# Minibinder design review: a *Streptococcus salivarius* NAD(P)H-dependent oxidoreductase

Target sequence: MVLQFPIYWYQTPALMKQWFDVVFEYGWAYGSTGTALQGKEVMLVASFGAGQDDYTRNGRFHVTIEEILKPITTIQYLTVLTFLEPLIITGTLNMDQELLSNKVNKYLQII

Starting binder: SEADRRLAEAARELDEPNKDDGAYMVAIRALRKDGKKGPLIINLFYSDKHPTAESEIHLALERAALARQ

Predicted structure:
């Protein structure tokens, strides 16, 4: 499965959180009988408005991309999902057509 | 898979109210690469009625994923 979304305010969009809350229910996604997601592979495709250097401990935001995504990847420890290496797209506020094309091509190679 | 159906159905149910919201919409779409055989994709973006740089990227990713090879 691929989950693809922009990062808004250093978090998922609210609708992504609502999707988790609705579908990841006790007795299906987790709990003693909740085995539906065990071993399911998940790749995150996350986009970030600012440049990669801003998302560093010494950068402008004092937080890494891994740290921002940690609340999402932590879900694997309860549901037994397998999170693959994510595709990260930074600098989206200043992205031109050539850069966009390159990101789309990389995305198609990985999915 | 049965899990994929449930994951996709939840996305569609959440997206339906957002289509009626007019000028500002966050869309959540469930699709498969190549329409049938690829992985399940859950894609979130702003509606194409109000495109942003972020919306353009996620729309381009969606269009590319649906293109036949």
């Amino acid at each position: 499965m691929v989950l693809q979304f922009p990062i808004y305010w250093y978090q998922t969009p609210a609708l992504m959180k609502q999707w988790f809350d609705v579908v990841f229910e006790y007795g299906w996604a987790y709990g003693s009988t909740g085995t539906a997601l065990q071993g399911k592979e998940v790749m995150l495709v996350a986009s970030f408005g600012a440049g990669q250097d801003d998302y560093t401990r010494n950068g402008r935001f004092h937080v890494t991309i891994e740290e921002i995504l940690k609340p999402i990847t932590t879900i694997q420890y309860l549901t037994v999902l397998t999170f693959l290496e994510p595709l990260i797209i930074t600098g989206t506020l200043n992205m031109d057509q050539e850069l966009l094309s390159n990101k789309v091509n990389k995305y198609l190679q990985i999915i | 898979s049965e899990a994929d159906r449930r994951l996709a159905e939840a996305a569609r149910e959440l997206d339906e109210p957002n289509k009626d919201d007019g000028a500002y919409m966050v869309a959540i779409r469930a699709l498969r690469k190549d329409g049938k055989k690829g992985p399940l994709i859950i894609n979130l973006f702003y509606s194409d009625k109000h495109p942003t740089a972020e919306s353009e990227i996620h729309l381009a990713l969606e269009r590319a994923a649906l293109a036949r090879q």

All structures and binding effects described here are computed predictions, not measurements.

## The first strand and flanking helices

Val26→Glu, in the binder's first strand, is predicted to be strongly deleterious. Valine rests against target Leu15, and a charge may be unwelcome beside that nonpolar side chain. The mutant has no reliable pose in which to check this.

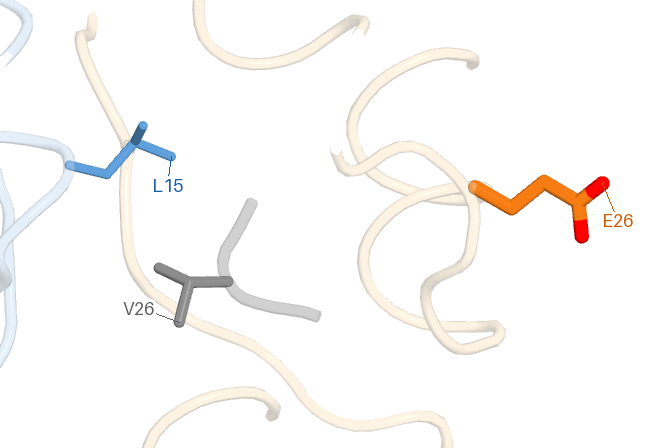
Val26→Glu overlaid on the parent's pose near target Leu15, with the old side chain gray, the new one orange and target residues blue. Here and below, any dashes link polar atoms that lie close in one sampled model; the discussion ignores those that don't recur across predictions.

Arg6→Gln with Ile57→Thr, one in each helix, ranks about level with the parent. Gln6 still lies against target Trp28 but gives up the salt bridge to Glu25. The smaller Thr57 keeps target Thr92 and Leu100 and loses Met95. Neither lost contact appears essential, and the starting design remains the parent.

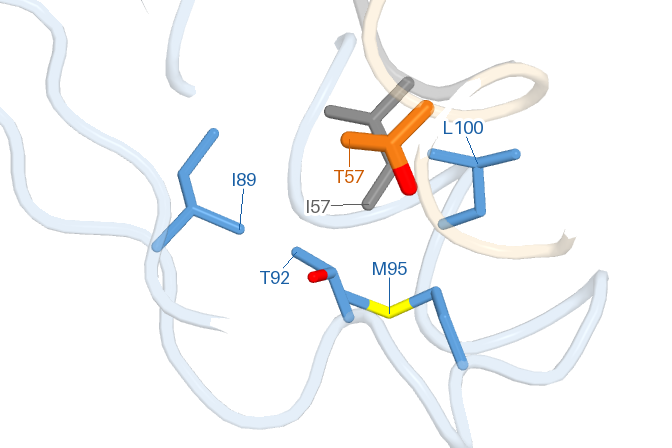
Ile57→Thr with target Ile89, Thr92, Met95 and Leu100.

## The strand pairing and its approach loop

With Leu40→Glu and Tyr46→Gly, predicted binding is far weaker. In the parent, Leu40 makes a backbone hydrogen bond with target Val2, and Tyr46, on the second strand, meets target Tyr8. The new charge, the missing ring or glycine's flexibility could each unsettle this stretch, but no dependable pose emerges and the mutations cannot be separated.

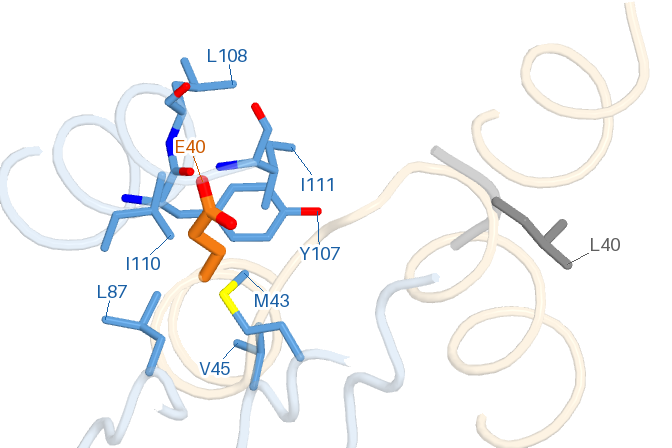
Leu40→Glu overlaid on the parent's pose, near target Met43, Val45, Leu87, Tyr107 and Ile111.

Leu40→Val alone ranks worse. The backbone bond to target Val2 survives, while binder Lys33 loses its packing on target Ile111. Leucine's longer side chain may help position the loop, though the contacts do not establish that.

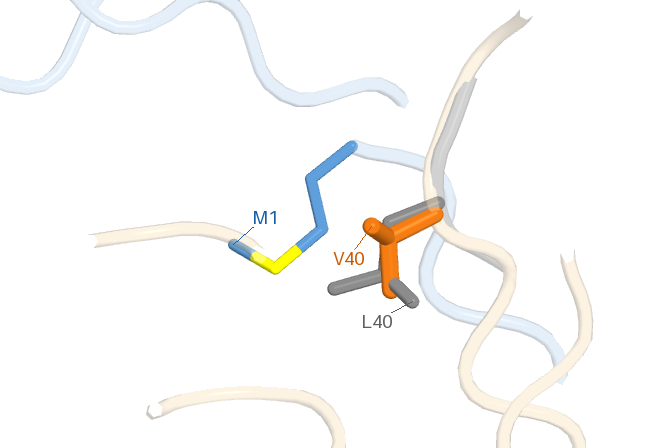
Leu40→Val beside target Met1.

Ile41→Pro is expected to give a weaker binder. Isoleucine, on the second strand, covers target Val2 and Gln4, whereas proline makes no lasting contact. The pose shifts, and binder Val26 and Ile28 leave target Leu15. Proline lacks a backbone NH and fits strands poorly, which probably distorts the pairing.

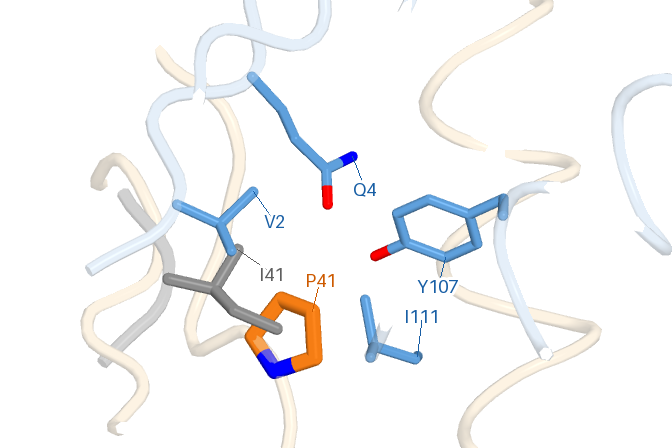
Ile41→Pro with target Val2, Gln4, Tyr107 and Ile111.

## Around the edges of the paired strand

Val26→Asn with Glu54→Asp is predicted to be neutral. Asn26 only grazes target Leu15. Asp54, early in the second helix, keeps its contact with target Pro6 and adds hydrogen bonds to Ser47 and Thr92. A gain may offset a loss, but position 26 evidently tolerates an uncharged polar residue in this combination.

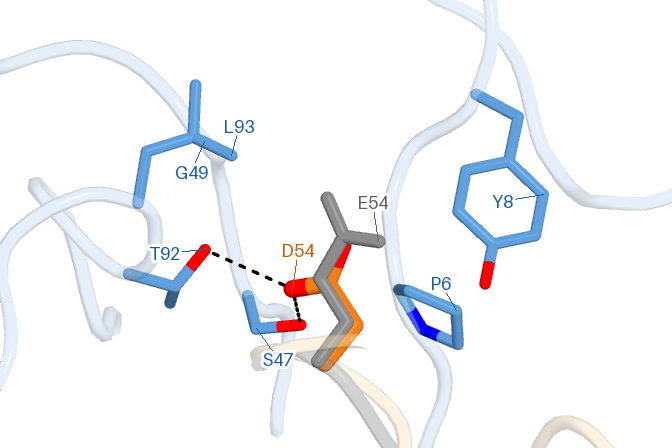
Glu54→Asp with target Pro6, Tyr8, Ser47 and Thr92.

Predicted binding weakens with Pro39→Val. Proline sits against target Val2, while valine only brushes Val2 and Ile111. Binder Val26 and Ile28 also lose target Leu15, and Ile28 loses Trp19, so the rigid proline may help align the loop and strands.

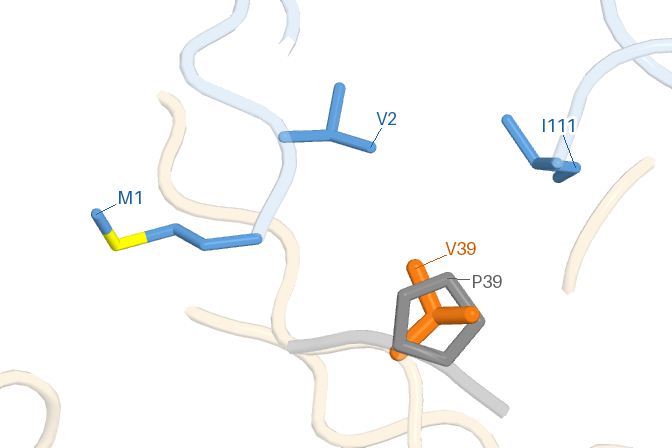
Pro39→Val with target Met1, Val2 and Ile111.

The mutant carrying Ala11→Arg and Leu44→Met ranks worse. Ala11, in the first helix, lightly touches target Trp19, and arginine finds no stable partner. On the second strand, Met44 keeps the backbone bond to target Gln4 and the contact with Met16, but trades Phe5, Pro13 and Leu15 for Trp19. The first helix also loses target Val23. Either mutation could be responsible, and the parent is still the starting design.

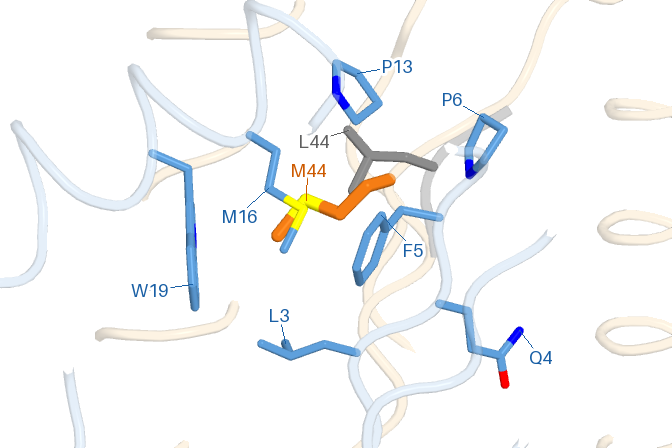
Leu44→Met with target Phe5, Pro13, Met16 and Trp19.

## The target loops around Tyr8 and Ser47

Ala3→Gly with Glu54→His leaves predicted binding essentially unchanged. Position 3, in the first helix, has only marginal contact before and after. Where glutamate packs against target Pro6 alone, histidine also reaches Tyr8, Ser47, Phe48 and Thr92, and hydrogen-bonds to Ser47. This broader contact brings the pair no net advantage.

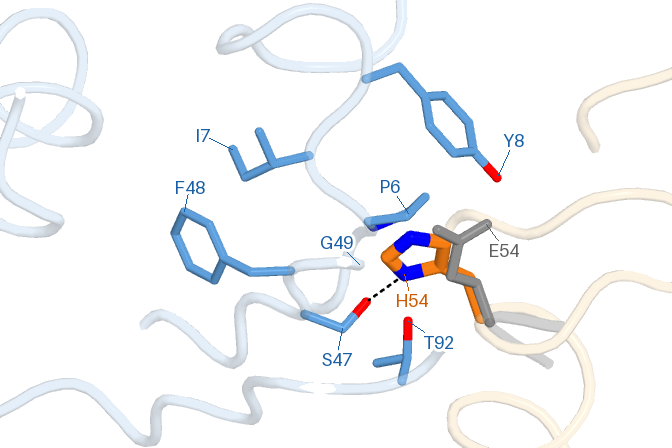
Glu54→His with target Pro6, Tyr8, Ser47, Phe48 and Thr92.

Thr52→Asp with Glu54→Asn is predicted to be beneficial. Thr52, in the loop before the second helix, has no consistent partner, but Asp52 packs against and hydrogen-bonds to target Tyr8. Asn54 leaves target Pro6 and bonds to Ser47, Thr92 and the backbones of Ile7 and Phe48. Its short amide both donates and accepts hydrogen bonds, which may suit this pocket better than the acids or histidine. Neither mutation is tested alone, and both are carried into the new parent.

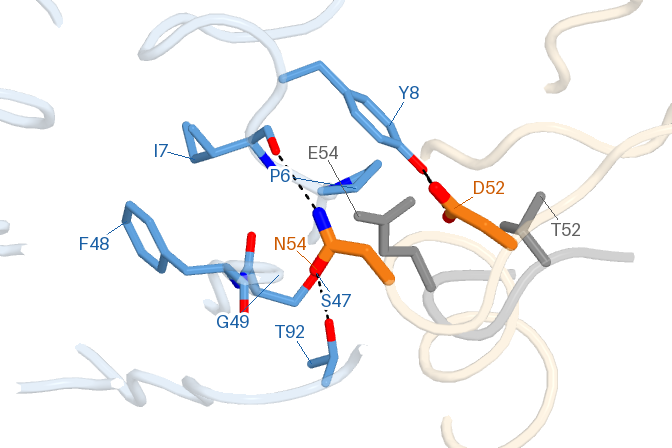
Thr52→Asp and Glu54→Asn with target Ile7, Tyr8, Ser47, Phe48 and Thr92.

## The first helix and the Leu15–Trp19 surface

Ala10→Gly is expected to make a stronger binder. Alanine presses on target Val23, while glycine just skims Trp19 and Val23. Binder Leu7 exchanges target Val23 for Leu37, and binder Leu14 and Asn18 take over target Leu15 from Val26 and Ile28. Glycine usually destabilizes helices, but removing the methyl group may let this one settle more favorably. The mutant becomes the parent.

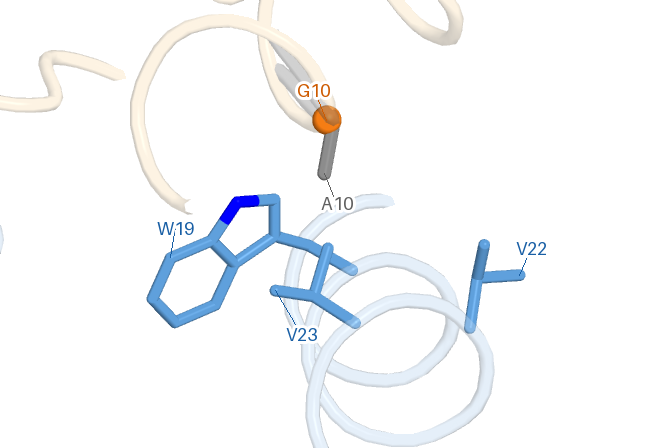
Ala10→Gly with target Trp19, Val22 and Val23.

Glu13→Arg makes no appreciable difference to the ranking. Neither side chain engages the target from this spot on the first helix, which probably explains why the charge can be reversed.

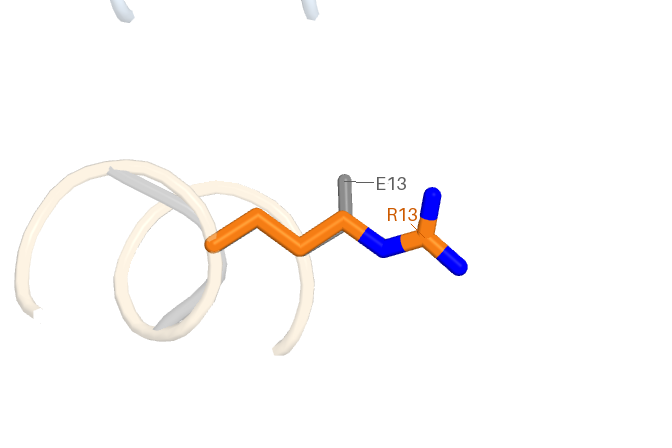
Glu13→Arg, with no target residue close enough to draw.

Leu44→Gln is predicted to be neutral. Glutamine retains the backbone bond to target Gln4 and the packing on Pro13 and Leu15, while losing Phe5 and Met16. Together with the earlier methionine mutant, this suggests that Pro13 and Leu15 may be the more useful partners, although Ala11→Arg clouds that comparison. The parent keeps leucine.

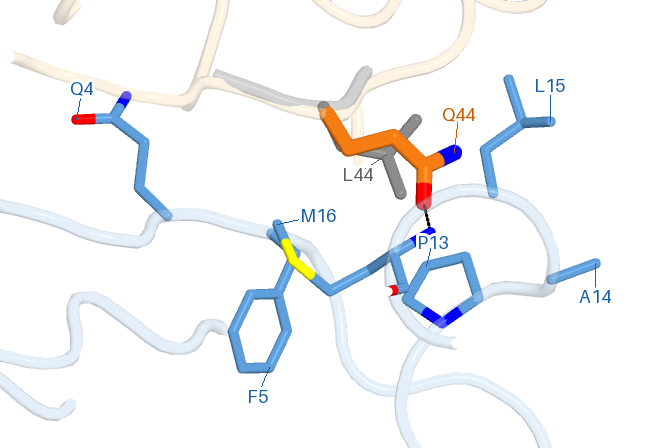
Leu44→Gln with target Gln4, Phe5, Pro13, Leu15 and Met16.

## The second helix and the interface rim

His58→Glu ranks below the parent. From the second helix, histidine lies against target Gln4, Phe5, Pro6, Val45 and Ser47, and hydrogen-bonds to Ser47 and the Phe5 backbone. Glutamate keeps only Pro6 and the Ser47 bond, and binder Asp52 loses its bond to target Tyr8. The ring seems to fill this site in a way that a flexible acid cannot.

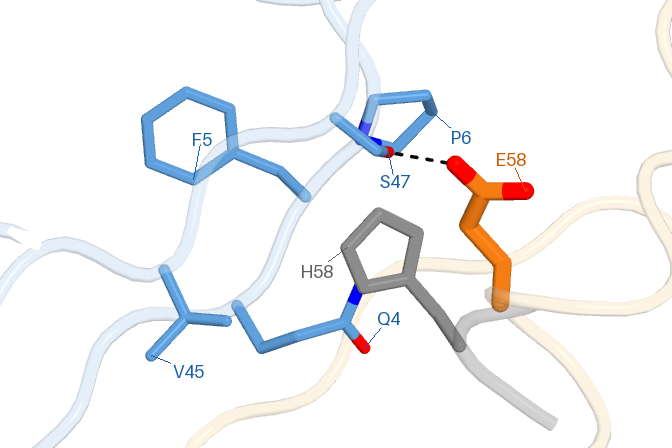
His58→Glu with target Gln4, Phe5, Pro6, Val45 and Ser47.

Val26→Glu, now paired with Lys33→Leu, is predicted to be deleterious. Neither original residue holds a steady contact in this parent. Glu26 reaches target Pro13 and hydrogen-bonds to the Ala14 and Leu15 backbones, while Leu33, in a loop, just grazes target Ile111. Binder Leu14, Asn18 and Met25 all lose target Leu15. The new bonds may not repay that loss and the burial of a charge, though Leu33 could also contribute.

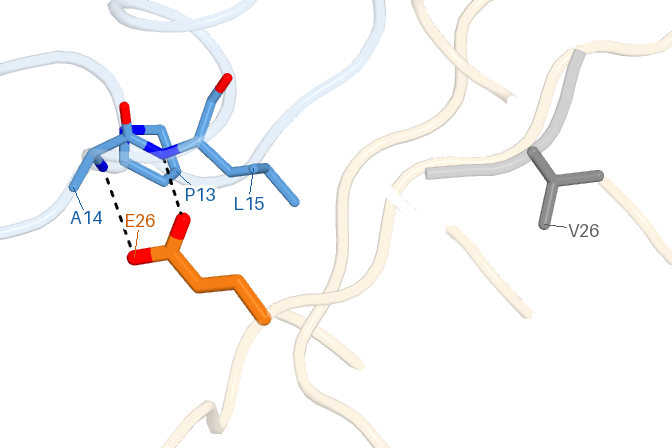
Val26→Glu with target Pro13, Ala14 and Leu15, the parent overlaid on the mutant's pose.

Predicted binding holds level with Pro17→Arg. Neither residue makes a persistent target contact from the first helix, so the interface seems indifferent to the swap.

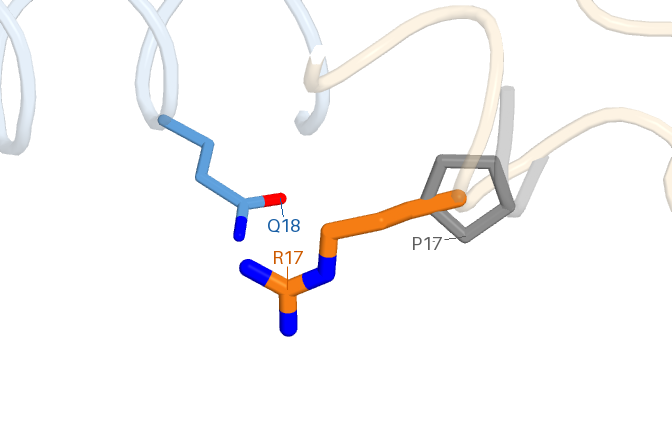
Pro17→Arg near target Gln18.

Ala53→Pro with Ala60→Ile ranks much like the parent and is not retained. Pro53 meets target Leu93 as alanine does, and proline is often tolerated at the start of a helix. Ile60 adds only glancing contact with target Leu100 and Val104, while binder Ile57 loses target Met95 and Ile42 loses Trp19.

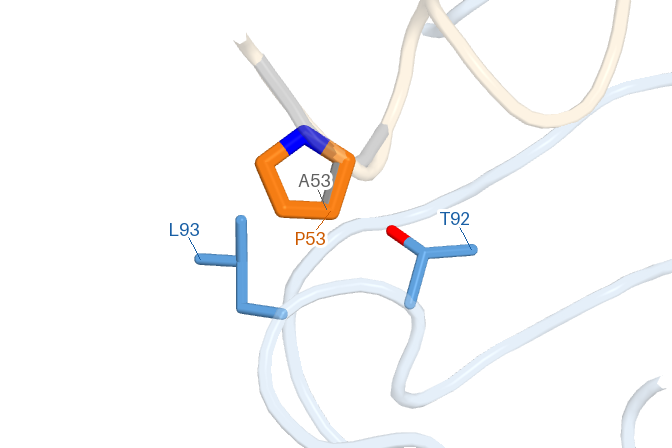
Ala53→Pro with target Thr92 and Leu93.

## What the predictions favor

The best design carries Ala10→Gly, Thr52→Asp and Glu54→Asn. It ranks far better than the starting binder, with a confidently predicted interface.

Final binder: SEADRRLAEGARELDEPNKDDGAYMVAIRALRKDGKKGPLIINLFYSDKHPDANSEIHLALERAALARQ

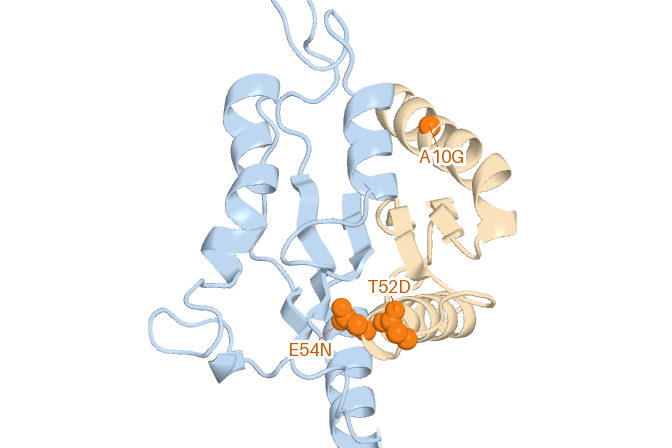
The final complex, with the target pale blue, the binder pale orange and the side chains that differ from the start as orange spheres.

The predictions favor a binder that pairs its backbone with target Val2 and Gln4 through Leu40, Ile42 and Leu44, supported by Pro39 and the strand-forming Ile41. Position 44 also accepts glutamine.

The site around target Tyr8, Ser47 and Thr92 favors short hydrogen-bonding side chains, namely Asp52 and Asn54 together, with the His58 ring beside Pro6. Further along, nonpolar binder residues Ile57, Leu61 and Ala64 cover target Leu100, Val104, Tyr107 and Leu108, although these contacts are little tested.

On the other flank, binder Leu7, Leu14 and Met25 supply nonpolar cover around target Leu15 and Trp19, and glycine is preferred to alanine at position 10. Binder positions 13 and 17 tolerate arginine and are candidates for adjusting surface charge.

The modelled results argue against glutamate at binder positions 26 and 58, proline at 41, valine at 39 or 40, and the pairs Leu40→Glu with Tyr46→Gly and Ala11→Arg with Leu44→Met. Extra contacts alone do not reliably improve predicted binding, so each mutation is best judged by what its neighbors gain and lose as well.